Student: The target is an SCP2 sterol-binding domain-containing protein from Actinomycetota: MDLQYIKHYIAALPAMAQPHQEKIRGRDGTIKLAVGEAGTYMVTLRDGVVATEEGDGSADVTVRMSPQDFTKLTNGTLNVLAAAALGRIRFEGDMSLLIQLRAAFEG

The starting antibody Fv is: VH: EVQLQQSGAELARPGASVKLSCKASGYSFTKAIIQWVKQRPGQGLEWIGAIIVHSDYTRYIQNFKGKATLTADKSSSTAYMQLSSLASEDSAVYYCARDRVTEDTSVILYWGQGTSVTVSS VL: DIVMTQSPASLSMAIGEKVTIRCITSTDVKYGLNWYQQKPGEPPKLLISEASKLQPGVPSRFSSSGYGTDFVFTIENMLSEDVADYYCLQNDFFLTTFGGGTKLEIK

Tutor: Every structure and binding outcome here is computed, with no experimental measurement behind it.

Student: Numbering each chain sequentially, the first trial is heavy-chain S106Y in CDR-H3, where serine touches the target's L81 and A82. Does it strengthen predicted binding?

Tutor: Yes, and it becomes the working design. Tyrosine meets the same residues, and its ring probably covers this nonpolar helix surface more fully than serine can. Some neighboring contacts also rearrange.

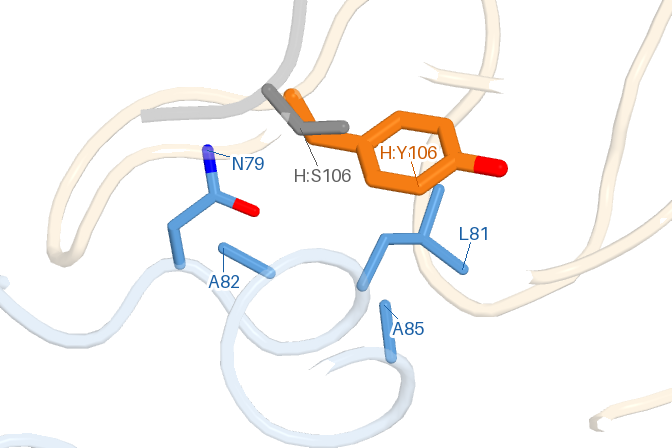
Heavy-chain S106Y beside target N79, L81, A82 and A85, with the old side chain gray, the new one orange and target residues blue. These views use one predicted model apiece and draw its polar contacts as dashes; the text counts only contacts that most of the models share.

Student: Next come heavy-chain Y57F, D99N and D104L. Y57, in CDR-H2, lies against target F91, E92 and M95 and hydrogen-bonds to the G93 and M95 backbone. In CDR-H3, D99 grazes target A85 and D104 makes a backbone hydrogen bond to target N79. Better, worse or tie?

Tutor: Much worse in the prediction, with no reliable placement on the target. Phenylalanine lacks the hydroxyl for those hydrogen bonds, but removing the aspartates could matter too.

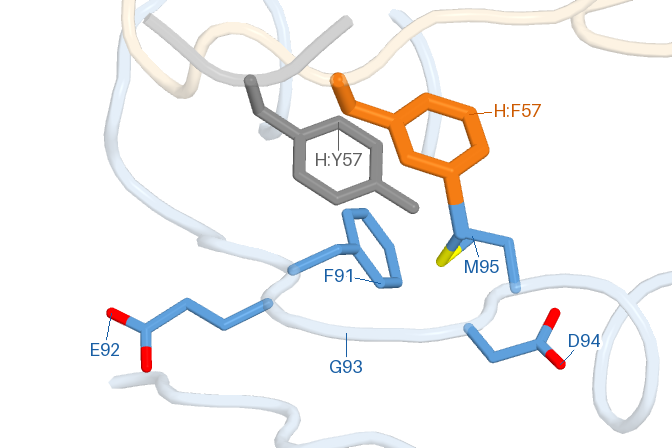
Heavy-chain Y57F beside target F91, E92, G93, D94 and M95.

Student: Suppose we introduce heavy-chain I33V in CDR-H1, where isoleucine rests on target A85. What happens?

Tutor: Binding is predicted to weaken, so we keep isoleucine. The antibody shifts, valine meets target L81 instead, and heavy-chain I52 and H54 trade A84 for A85. The shorter side chain may fill the space less well.

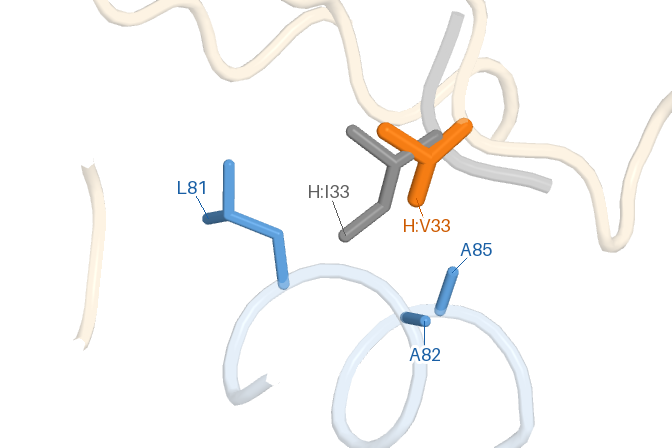
Heavy-chain I33V near target L81, A82 and A85, with the old binder laid onto the new pose.

Student: Heavy-chain H54, in CDR-H2, touches target G87 and hydrogen-bonds to R90 and the A84 backbone. Light-chain F93, in CDR-L3, contacts target V80, L98, I99 and R102. Do H54N and F93V together strengthen binding?

Tutor: Yes, by prediction, and both join the working design. Asparagine adds a hydrogen bond to the target's A85 backbone. Valine sits against V80 and F91, while light-chain F94 takes over L98 and I99. The smaller residue may make room for its neighbor, though neither substitution can be credited separately.

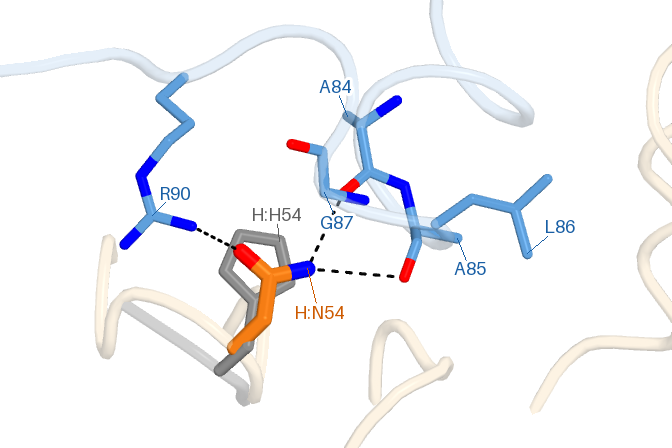
Heavy-chain H54N beside target A84, A85, L86, G87 and R90.

Student: How would you tag heavy-chain I33V with light-chain D28F and F94H? I33 touches target A85, D28 in CDR-L1 has no lasting contact, and F94 in CDR-L3 lies against target M95, L98, I99 and R102.

Tutor: Far worse, with no dependable complex predicted. Two hydrophobic contact residues change at once, and either could contribute.

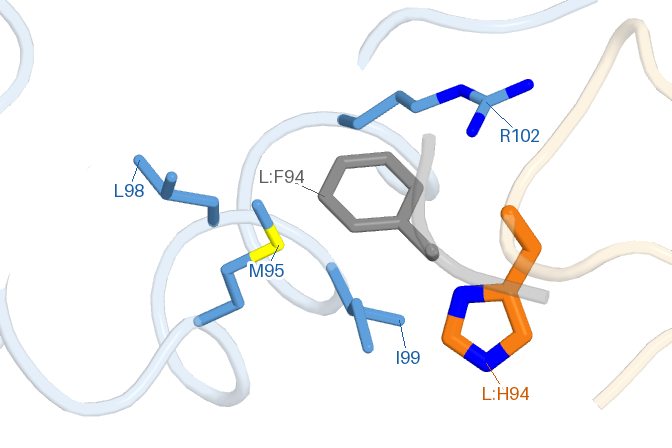
Light-chain F94H near target M95, L98, I99 and R102, with the variant laid onto the earlier design's pose.

Student: Suppose we make just heavy-chain I33V and light-chain F94H, at those same contacts with A85 and the M95 helix?

Tutor: Predicted binding falls sharply, again without a settled position. The loss evidently does not require D28F.

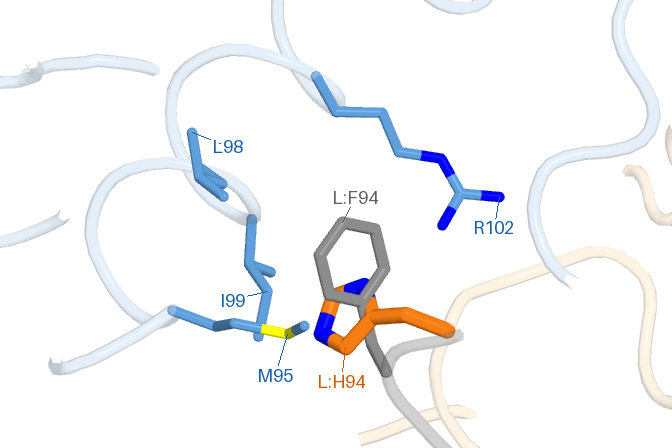
Light-chain F94H and target M95, L98, I99 and R102, with the variant superimposed on the earlier pose.

Student: Does pairing light-chain D28F, at the position without steady contact, with F94H, facing the M95 helix, strengthen binding?

Tutor: No, it is predicted to be much weaker, and the placement stays uncertain even with heavy-chain I33 intact. Suspicion falls on F94H, which these last variants share.

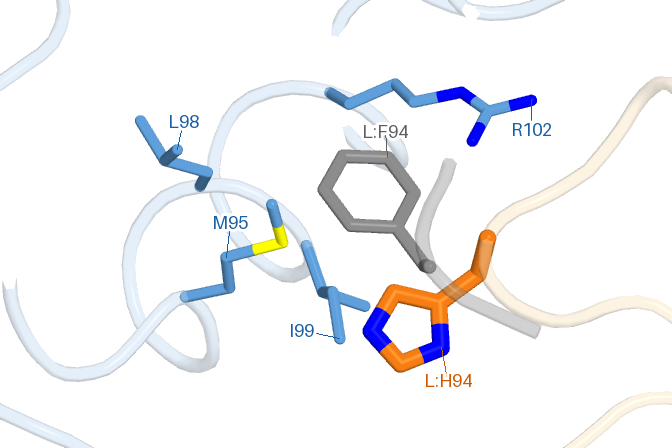
Light-chain F94H beside target M95, L98, I99 and R102, with the variant placed on the earlier pose.

Student: Then tag light-chain F94H alone, replacing the ring against target M95, L98, I99 and R102.

Tutor: Much worse, as modelled. Histidine keeps no steady contact with the target. In this setting, the more polar ring probably suits that largely hydrophobic patch less well. The working design keeps F94.

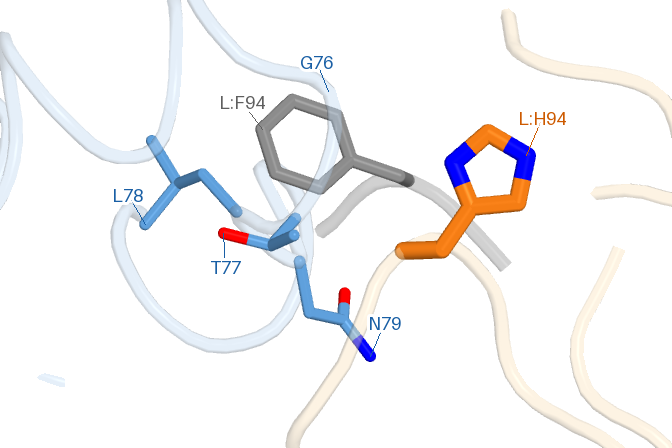
Light-chain F94H with target G76, T77, L78 and N79, the old binder laid onto the new pose.

Student: Suppose we combine heavy-chain I33V and L109A with light-chain D28F? I33 rests on target A85, while L109, in CDR-H3, and D28 make no regular contact.

Tutor: Binding is expected to weaken greatly. Valine still reaches A85, and the other new residues stay off the target. Heavy-chain K31 loses target L86 and light-chain F94 loses L98, although light-chain Y31 gains L78 and N79. The fit may be subtly disturbed, but the cause is unclear.

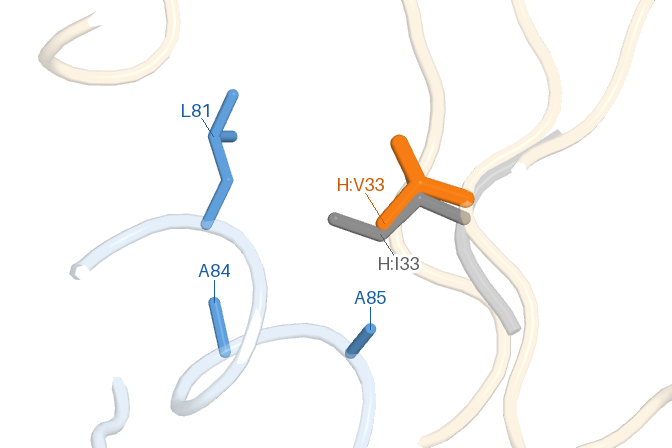
Heavy-chain I33V beside target L81, A84 and A85.

Student: Light-chain N91, in CDR-L3, touches target L81, and F94 faces the M95 helix. Does N91L with F94H strengthen binding?

Tutor: No, the prediction is far poorer, with no convincing bound arrangement. Leucine might seem a natural partner for L81, but it does not offset F94H here.

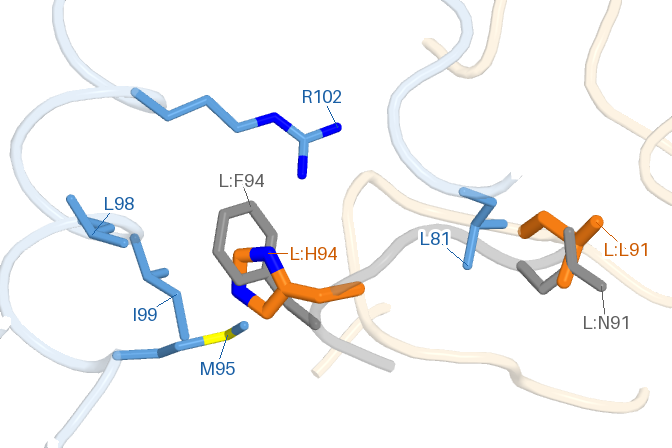
Light-chain F94H and N91L near target L81, M95, L98, I99 and R102, with the variant laid onto the earlier pose.

Student: What tag does heavy-chain I33V get alone, now that the working design has heavy-chain N54 and light-chain V93? Isoleucine still touches target A85.

Tutor: Far worse in the model. The antibody shifts and valine lands on A82. Heavy-chain I52 loses target A84, N54 loses its bond to A85, and Y57 loses F91. This suggests that isoleucine helps seat the neighboring CDR-H2 loop.

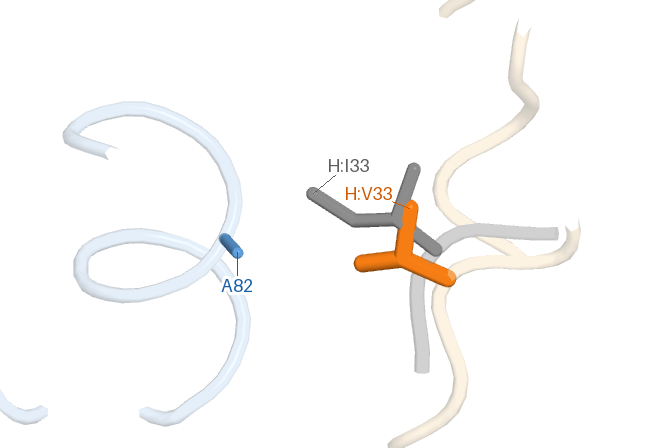
Heavy-chain I33V near target A82, with the old binder laid onto the new pose.

Student: Suppose heavy-chain I33V, at the A85 contact, comes with light-chain D28F, where aspartate has no steady partner?

Tutor: Predicted binding drops substantially. Valine keeps A85 and phenylalanine reaches the target's terminal E106 and G107, while heavy-chain K31 loses L86. The added contact apparently cannot make up for shortening I33.

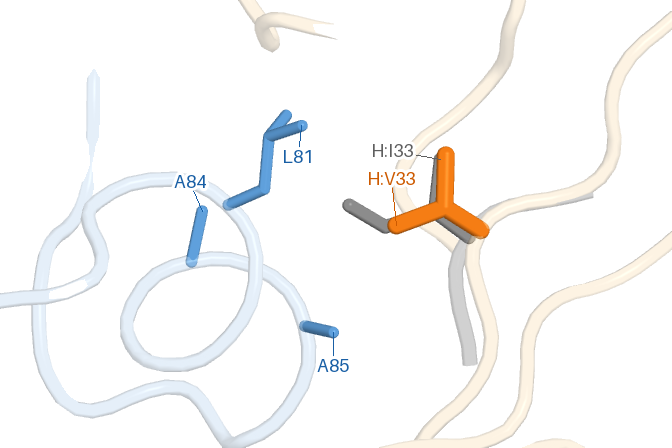
Heavy-chain I33V alongside target L81, A84 and A85.

Student: Do light-chain D28F, N91L and F94H together strengthen binding? D28 is off the target, N91 touches L81, and F94 meets M95, L98, I99 and R102.

Tutor: Yes, the prediction improves, and all three enter the working design. F28 has no steady contact, L91 only brushes L81, and H94 lies against M95 and I99. Heavy-chain Y57 and light-chain V93 also gain contact with M95. That hardly explains why the trio succeeds when F94H fares so badly alone or with either partner. Perhaps the loops settle differently, but the gain belongs to the combination.

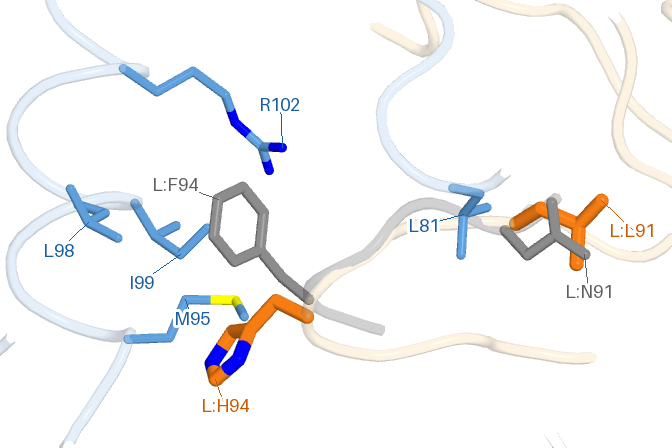
Light-chain F94H and N91L beside target L81, M95, L98, I99 and R102.

Student: Tag heavy-chain N54S, T105G and Y106L. N54 hydrogen-bonds to the target's A84 and A85 backbone, T105 in CDR-H3 skims N79 and A82, and Y106 covers L81, A82 and A85.

Tutor: Much worse, with no trustworthy complex predicted. Serine may be too short for those bonds, glycine may loosen the loop, and leucine offers less surface than tyrosine. Their effects cannot be separated.

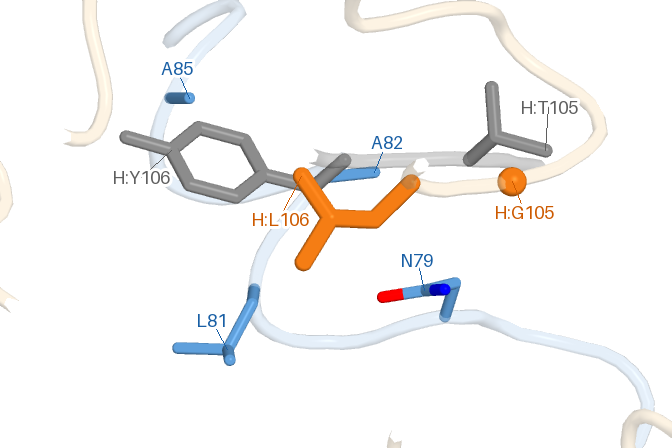
Heavy-chain Y106L and T105G near target N79, L81, A82 and A85.

Student: Suppose heavy-chain I33, against target A85, is changed by I33T?

Tutor: Binding is predicted to weaken markedly. Threonine scarcely reaches A85, heavy-chain N54 loses its bond to A84, and Y106 loses A82, although E103 gains a salt bridge to target R88. Shorter and more polar, threonine probably fits this nonpolar spot poorly.

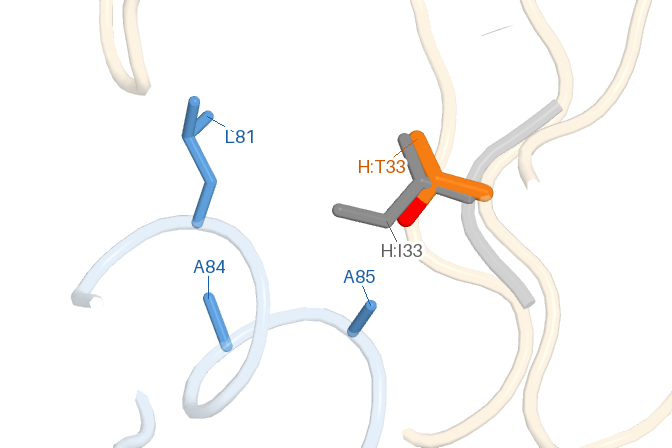
Heavy-chain I33T beside target L81, A84 and A85.

Student: Do heavy-chain I33L and N54T with light-chain H94I strengthen binding? I33 touches target A85, N54 bonds to the A84 and A85 backbone, and H94 meets M95 and I99.

Tutor: No, predicted binding is far weaker, and no clear placement emerges. Altered branching at position 33, shorter reach at 54 or losing the ring at 94 could each contribute.

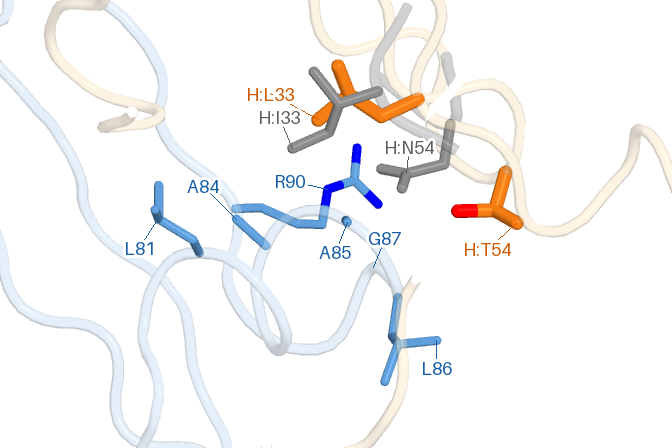
Heavy-chain N54T and I33L near target L81, A84, A85, L86, G87 and R90.

Student: Which design comes out best overall?

Tutor: The one with heavy-chain H54N and S106Y and light-chain D28F, N91L, F93V and F94H. Its modelled interface is confident and far better than the starting one: VH: EVQLQQSGAELARPGASVKLSCKASGYSFTKAIIQWVKQRPGQGLEWIGAIIVNSDYTRYIQNFKGKATLTADKSSSTAYMQLSSLASEDSAVYYCARDRVTEDTYVILYWGQGTSVTVSS VL: DIVMTQSPASLSMAIGEKVTIRCITSTFVKYGLNWYQQKPGEPPKLLISEASKLQPGVPSRFSSSGYGTDFVFTIENMLSEDVADYYCLQLDVHLTTFGGGTKLEIK

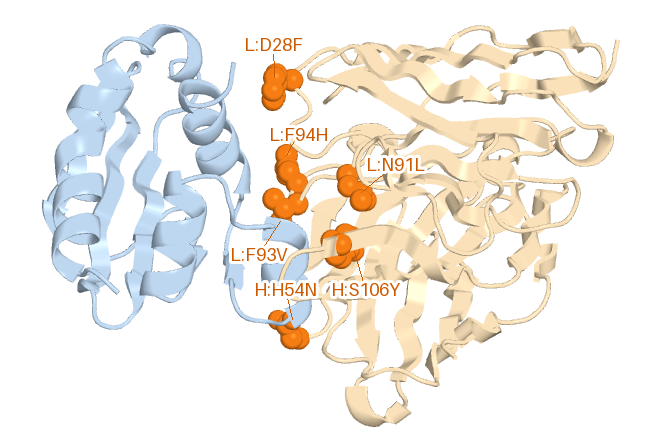
The final complex, with the target pale blue, the binder pale orange and side chains that differ from the start as orange spheres.

Student: What does this target want from a binder?

Tutor: The predictions favor nonpolar cover over the target helix bearing L81, A82, A85 and L86, supplied by heavy-chain I33, I52, V101 and a large ring at 106. They also favor designs offering hydrogen bonds to exposed target backbone, from heavy-chain N54 to A84 and A85 and from Y57 to G93 and M95.

Light-chain V93, a compact hydrophobic residue, and a ring at 94 cover the patch around target V80, F91, M95 and I99. The best design also keeps acidic heavy-chain E103 and light-chain D92 opposite target K72 and R102, though no trial tests them.

The predictions argue against shortening heavy-chain I33, and against the combinations that strip away the Y57 hydroxyl or the Y106 ring. At light-chain 94, they favor phenylalanine over histidine unless F28 and L91 are both present.